# Reading mutations in a minibinder against a beta-galactosidase trimerization domain-containing protein

The target is a beta-galactosidase trimerization domain-containing protein from Bacillales, possibly a single domain of it.

Target sequence: MQPLLRIITEEHTIPTDAGLGELEKLAGVKTVYMYPMDGTGSIGRAFGVSAPLSLWSAVFQPLESGASVVGEISEGLTPGLAFVTEHRHGLGKIVMLGSMPSGEEGDAMLRQLIRHYADEAGVTVRSDVTPGTLVAPRCGASGQTVWFIVNMDGRGGSVTLPCQGTDALTGDEFPPGQVAVEPFGYKAIRLNLPLF

Starting binder sequence: DLELTVNIESSRGSSLSFTLKRKNFKGFLMIIIIFKVRDDDNGDSASVLIIIFIDKGRVTVFVFIVRKGNIVFDVTIDIKR

Computed backbone of the complex, before any changes:
């Protein structure tokens, strides 16, 4: 853990306007351009989705025998270059996302990207909540499961319960399925699960 | 004004959630690192998933250690200059 933190800290201190330094070697890329993509008409394609690209961004070219291109810029100032790359290095893999996908299409692309690599690592990305709604499951000493649900959005949100639940504060019962969470609201729901 | 909420959950009920607010970033770089760690003492391997967000003055790191589909360790590190 500590060696990885030092590596990240050293990469953070390298000026981005001079490239990404030693991270490029590990990621198997060269940073060819760095520029703000807002207003440039830049479009990226990755994971079957096309989306506008935004913010101060890095644009990559794989090194010889280096990274694979996962996302390519299709329109804008630097078409044909990569904004998402993947490089297998020893027992691991390094993925670079150099630009922020924007709009509804950008959201979909980023969710697919994160889901894809999380699945590869064997973790499940939660899909039972609406955007802006968070779930923090907790287990008590007796094995009971309580979902702390917080809607961080000024609009209505929901969570999908896998089973019957009980509001830990009011005692209200909820069947399996969707439960609404008011704007900026919260719920603490004890799930009525068999112990496993 | 894009808000992206990502929840990562283990089968043991632990999870991490984060929200990305586009207006809070000036620059953006995301790095995902996946690697396997072999443990000769127990003969198993673990997967490590690291998600790093870099904005010029801030680094946020999520680290997950996964064994056979279970997150057995997680930590969030937030670094400011």
């Amino acid at each position: 853990m500590q060696p990885l933190l030092r590596i990240i800290t050293e990469e953070h201190t390298i000026p981005t306007d001079a490239g990404l330094g030693e991270l490029e070697k590990l990621a198997g890329v060269k940073t060819v351009y760095m520029y703000p993509m807002d207003g440039t008409g830049s479009i990226g394609r990755a994971f079957g989705v096309s989306a506008p690209l935004s913010l101060w961004s890095a644009v990559f070219q794989p090194l010889e025998s280096g990274a694979s291109v996962v996302g390519e810029i299709s329109e804008g100032l630097t078409p044909g270059l990569a904004f998402v790359t993947e490089h297998r290095h020893g027992l691991g893999k390094i993925v670079m996302l150099g630009s922020m996908p924007s709009g509804e299409e950008g959201d979909a692309m980023l969710r697919q990207l994160i889901r894809h690599y999380a699945d590869e690592a064997g973790v499940t990305v939660r899909s039972d909540v609406t955007p802006g709604t968070l779930v923090a499951p907790r287990c008590g000493a007796s094995g009971q499961t309580v979902w702390f649900i917080v809607n961080m959005d000024g609009r209505g949100g929901s969570v999908t319960l896998p089973c019957q639940g009980t509001d830990a504060l009011t005692g209200d019962e909820f069947p399996p399925g969707q439960v609404a969470v008011e704007p900026f609201g919260y719920k603490a729901i004890r799930l009525n699960l068999p112990l496993f | 004004d894009l808000e992206l909420t990502v929840n990562i959950e283990s089968s043991r009920g632990s999870s991490l959630s984060f929200t990305l607010k586009r207006k809070n970033f000036k620059g953006f770089l995301m790095i995902i690192i996946i690697f396997k760690v072999r443990d000769d003492d127990n003969g198993d391997s673990a997967s490590v998933l690291i998600i790093i967000f870099i904005d010029k003055g801030r680094v946020t790191v999520f680290v997950f250690i996964v064994r056979k589909g279970n997150i057995v360790f997680d930590v969030t590190i937030d670094i400011k200059r």

Every structure and binding effect described here is computed rather than measured.

## Leu29Phe

Q: Binder Leu29, in strand 3, rests against target Leu20. What does Leu29Phe do?

A: It is predicted to impair binding, so the starting design stays. The ring keeps target Leu20 and also reaches Ile14, Ala58 and Gly98. Wider contact need not mean a better fit: the bulky, rigid ring may suit this space less well than leucine.

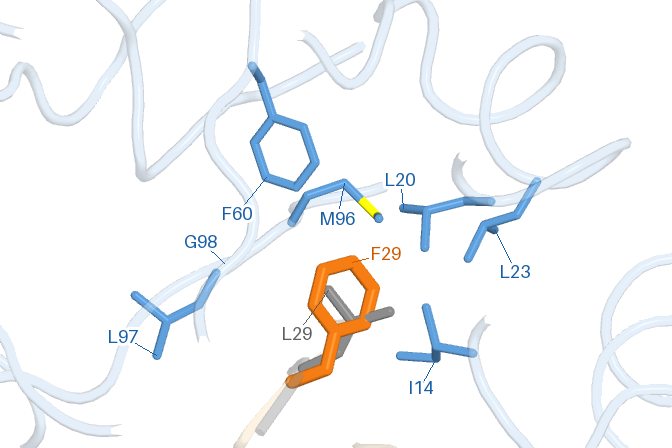
Leu29Phe, with the old side chain in gray, the new one in orange and target residues including Ile14, Leu20 and Gly98 in blue. Dashes in these pictures mark polar contacts in a single prediction; the description keeps to bonds found in a majority of the models.

## Met30Leu

Q: How does Met30Leu, which exchanges one hydrophobic side chain for another in binder strand 3, fare?

A: The mutant comes out behind in the prediction and is dropped. Methionine touches target Leu97, Leu110 and Ile114. Leucine keeps the backbone hydrogen bond and packing with Leu97 but loses the helical Leu110 and Ile114, probably because its branched side chain has less reach.

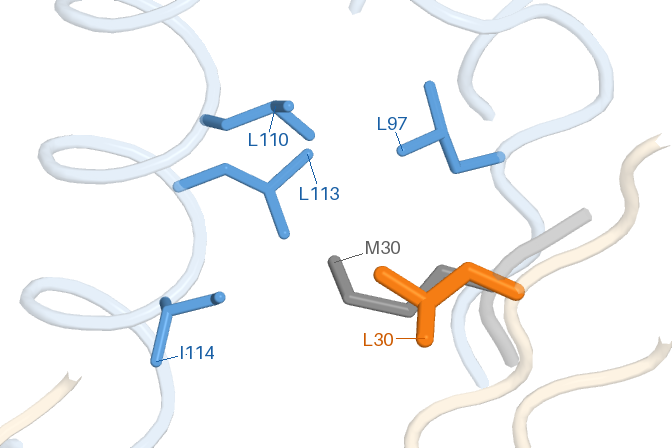
Met30Leu with target Leu97, Leu110, Leu113 and Ile114.

## Phe73Ile

Q: What happens when Phe73Ile removes an aromatic ring from binder strand 6?

A: The mutation is predicted to be neutral and is not kept. Neither side chain makes lasting contact with the target, and the position remains hydrophobic.

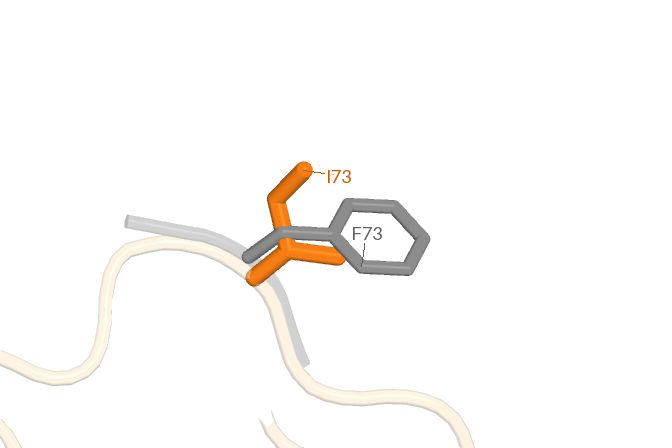
Phe73Ile, with the old binder overlaid on the new pose and no target residue near enough to draw.

## Leu2Arg

Q: Binder Leu2, in strand 1, grazes target Gly103 and Asp107. What comes of Leu2Arg?

A: The modelled interaction is about as strong as before, so leucine stays. Arginine forms a salt bridge with target Asp107, and binder Ser11 gains a backbone hydrogen bond with target Thr124, while binder Met30 loses target Leu110. These changes may offset one another, and salt bridges exposed to water often add little.

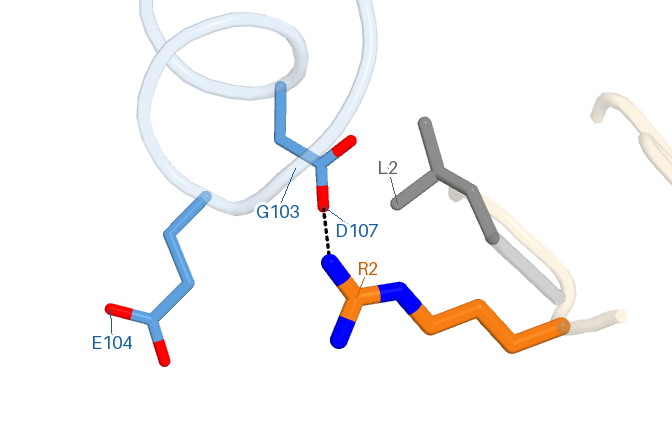
Leu2Arg with target Gly103, Glu104 and Asp107, the old binder overlaid on the new pose.

## Glu9Asp

Q: Glu9Asp shortens an acidic side chain in binder strand 1. How does the prediction respond?

A: The mutant comes out level and is set aside. Like glutamate, aspartate forms a salt bridge with target Arg126 and a backbone hydrogen bond with target Thr124, so either length seems to serve. Binder Met30 loses target Ile114 at no evident cost.

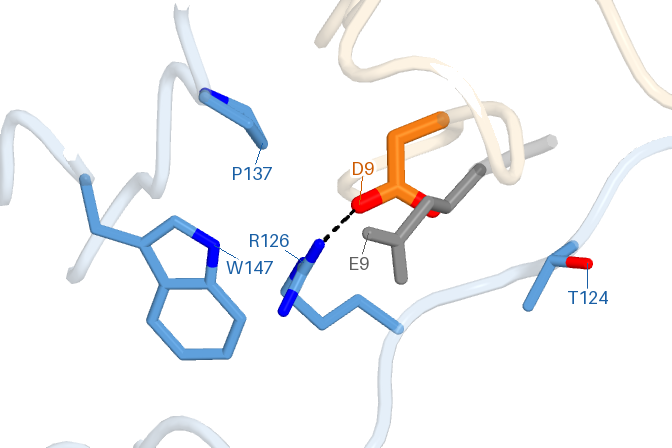
Glu9Asp with target Thr124, Arg126, Pro137 and Trp147.

## Ile32Asn

Q: What is the effect of Ile32Asn, which puts an amide into binder strand 3?

A: It is predicted to be strongly deleterious and is rejected. Isoleucine pairs its backbone with target Val95 and nestles against Val95 and Tyr117. The mutant cannot be placed reliably on the target, so its contacts are unknown. A likely reason is that an amide would give up water here without finding enough polar partners.

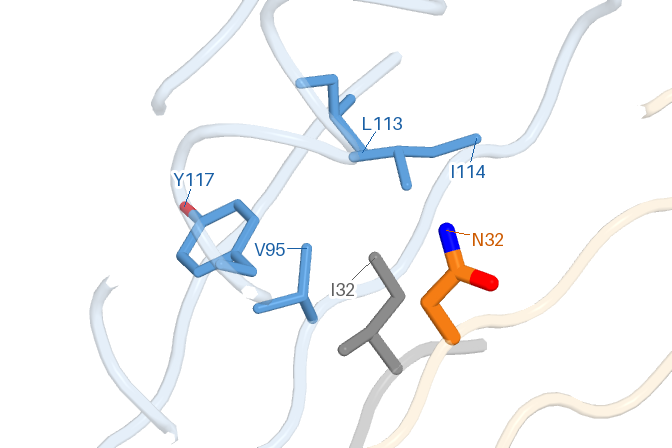
Ile32Asn overlaid on the earlier design's pose, with target Val95, Leu113, Ile114 and Tyr117.

## Ser15Val

Q: Binder Ser15, in strand 2, brushes target Val135 and Pro137. What does Ser15Val do?

A: It is predicted to improve binding, and the mutant becomes the best design so far. The binder adopts a different pose, in which Val15 has no persistent target partner, so local contacts do not explain the gain. Valine favors strands and might act through the binder's own structure.

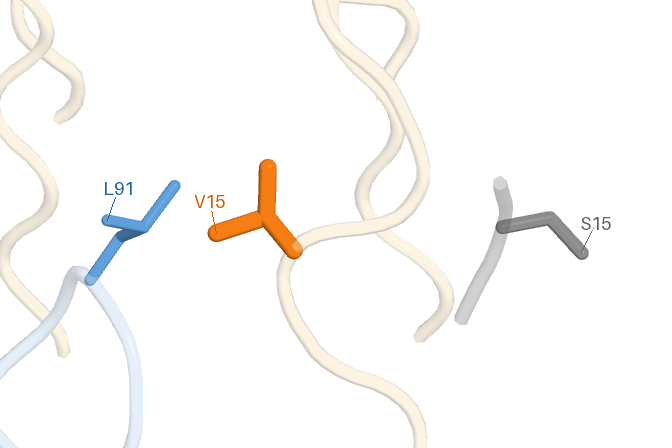
Ser15Val with target Leu91, the old binder overlaid on the new pose.

## Asp1Arg

Q: With Val15 in place, how does Asp1Arg, a charge reversal at the binder's first residue, fare?

A: The modelled interaction gets weaker, and Asp1 stays. Aspartate has no settled contact, and arginine only skims target His12 and Pro15. The pose shifts: binder Ile8, Ser47 and Ile71 gain packing, but binder Arg22 and Lys36 lose their hydrogen bonds to the backbones of target Gly19 and Glu120, respectively. Those losses may outweigh the gains.

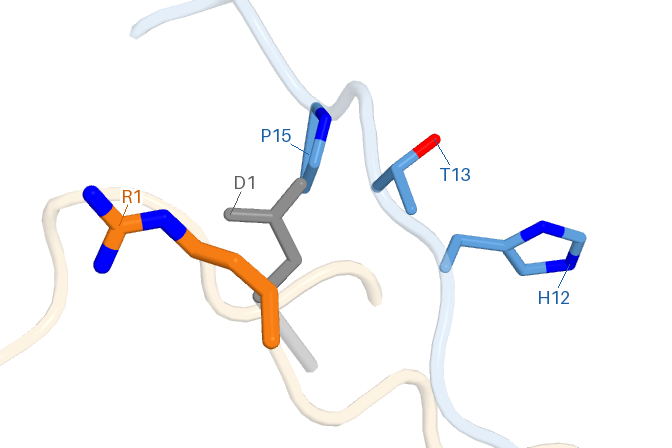
Asp1Arg with target His12, Thr13 and Pro15.

## Arg22Lys

Q: Binder Arg22, in strand 2, hydrogen-bonds to the backbone of target Gly19. What comes of Arg22Lys?

A: The mutation is predicted to be beneficial and joins Val15 in the best design so far. Lysine bonds to the backbones of target Asp17 and Gly19 and lies against target Met34, while binder Lys36 gains packing with target Glu120. Lysine's compact charged tip may fit this target loop better than arginine's broad, flat one.

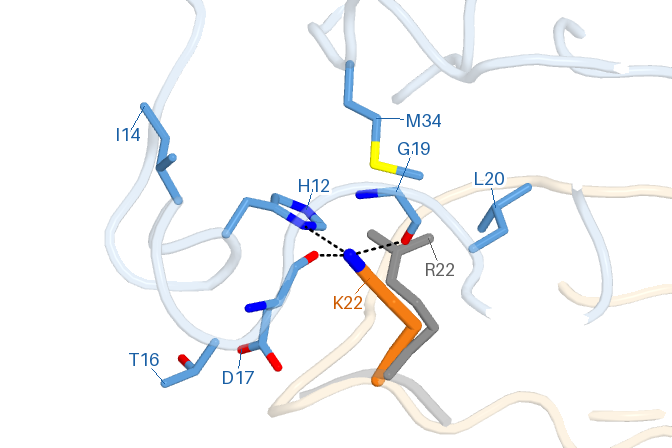
Arg22Lys with target residues including Asp17, Gly19, Leu20 and Met34.

## Ser14Asp

Q: What happens when Ser14Asp adds a negative charge to binder strand 2?

A: The mutant comes out ahead in the prediction, so Asp14 is carried forward with Val15 and Lys22. Neither serine nor aspartate holds a contact with the target. Elsewhere, binder Val66 gains target Gly122 and binder Phe35 loses target Gly92, an exchange that does not clearly explain the result.

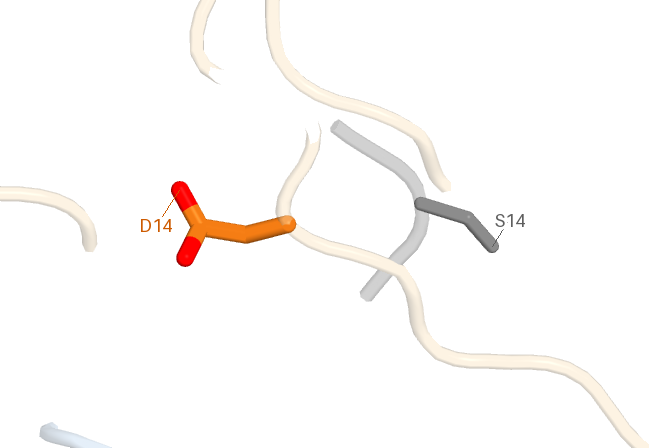
Ser14Asp, with the old binder overlaid on the new pose and no target residue near enough to draw.

## Ser11Asp

Q: Ser11Asp makes the same substitution in a binder loop. What is its effect there?

A: It is predicted to be neutral and is left out. Position 11 has no stable target contact before or after, which suggests that extra negative charge is no general advantage.

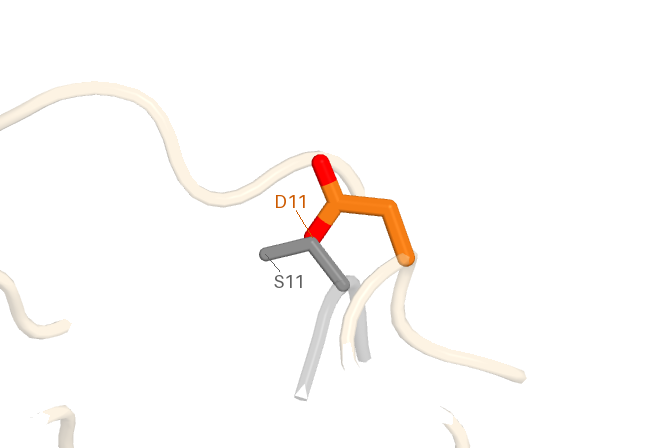
Ser11Asp, with no target residue close enough to show.

## Arg38Lys

Q: How does Arg38Lys, in binder strand 3, compare with the best design so far?

A: The two come out about even in the prediction, and arginine remains. Both side chains are positive, and neither engages the target steadily, unlike those at position 22. Binder Val66 loses target Gly122 without an apparent penalty.

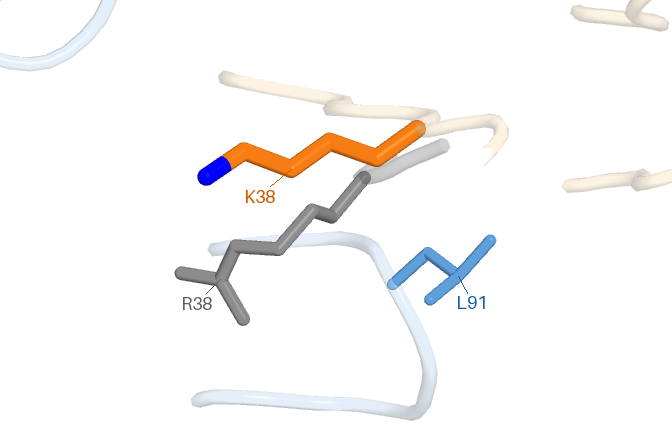
Arg38Lys with target Leu91.

## Asn70Lys

Q: What does Asn70Lys, which adds a positive charge to a binder loop, do?

A: It is predicted to be harmless, but brings no gain and is not adopted. Neither asparagine nor lysine finds a regular partner on the target.

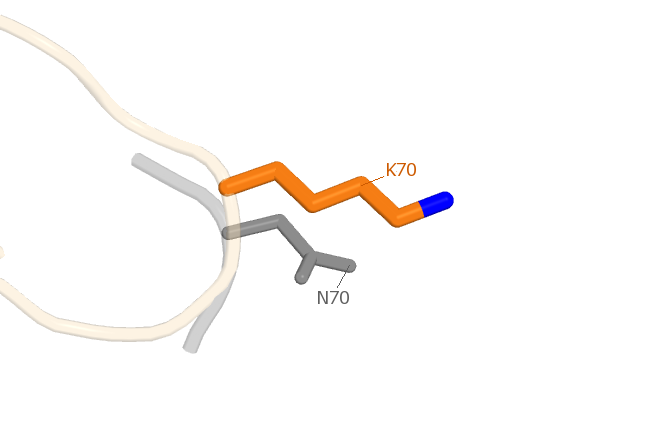
Asn70Lys, with no target residue within drawing range.

## Val15Ser

Q: Val15Ser restores the original residue in binder strand 2, now alongside Asp14 and Lys22. What happens?

A: Predicted binding is essentially unchanged, and Val15 stays. Valine has no lasting target contact, whereas Ser15 makes a backbone hydrogen bond to target His89, and binder Val66 loses target Gly122. Valine's earlier advantage thus seems to depend on context. Perhaps the later mutations support the pose without it.

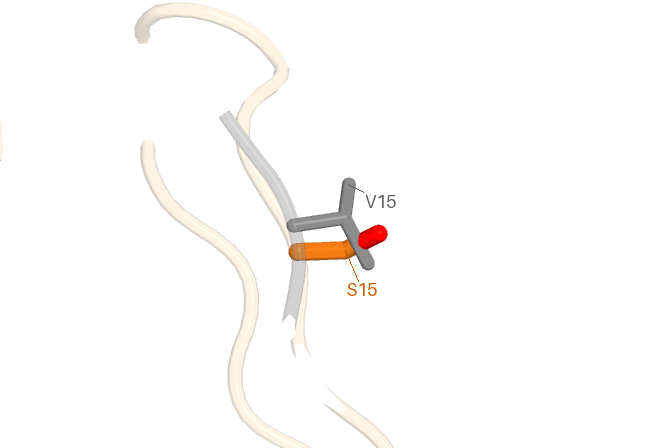
Val15Ser, with no target residue close enough to show.

## Val37Ala

Q: Binder Val37, in strand 3, lightly touches target Leu91. How does Val37Ala fare?

A: The mutation is predicted to be neutral and is not kept. Alanine gives up that marginal contact, while binder Met30 gains target Leu110 and binder Ile31 gains target Ile94. Valine's extra bulk appears to matter little here.

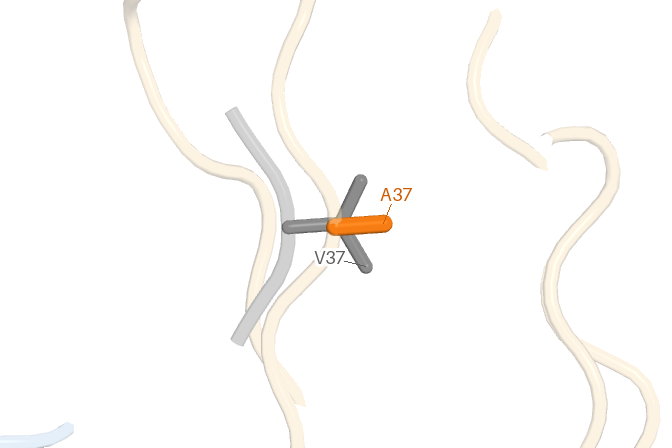
Val37Ala, with no target residue near enough to draw.

## The resulting design

The best design overall carries Ser14Asp, Ser15Val and Arg22Lys. It comes out far ahead of the start in the prediction, and its interface is modelled with confidence.

Final binder sequence: DLELTVNIESSRGDVLSFTLKKKNFKGFLMIIIIFKVRDDDNGDSASVLIIIFIDKGRVTVFVFIVRKGNIVFDVTIDIKR

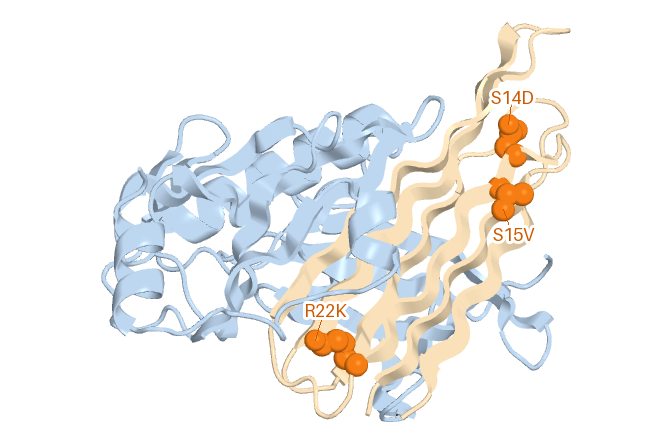
The final complex, with the target in pale blue, the binder in pale orange and the side chains that differ from the start as orange spheres.

## What this target wants from a binder

The predictions favor a hydrophobic strand that pairs with the target's backbone. In both the starting and final poses, binder Phe28, Met30, Ile32 and Ile34 form backbone hydrogen bonds with target Trp56, Leu97, Val95 and Lys93, respectively. In the starting pose, where these choices are tested, position 29 prefers leucine to a ring, position 30 prefers long, flexible methionine to leucine, and position 32 strongly prefers nonpolar isoleucine to an amide.

More nonpolar side chains flank this strand in the final model, though none is tested by mutation. Binder Leu16, Phe18 and Leu20 cover target Ile94, Leu23 and Leu20, among others, while binder Phe62 and Phe64 meet the patch around target Val150. Among the polar contacts, lysine is favored over arginine at binder position 22, where it reaches the backbone of target Gly19. Asp14 and Val15 bring predicted gains without steady contacts of their own, and valine later appears dispensable.

The predictions argue against making binder position 32 polar, enlarging 29, shortening 30 or placing arginine at position 1. They also caution against judging a mutation by its new contacts alone, since neither the added salt bridge at position 2 nor the wider packing at position 29 improves modelled binding.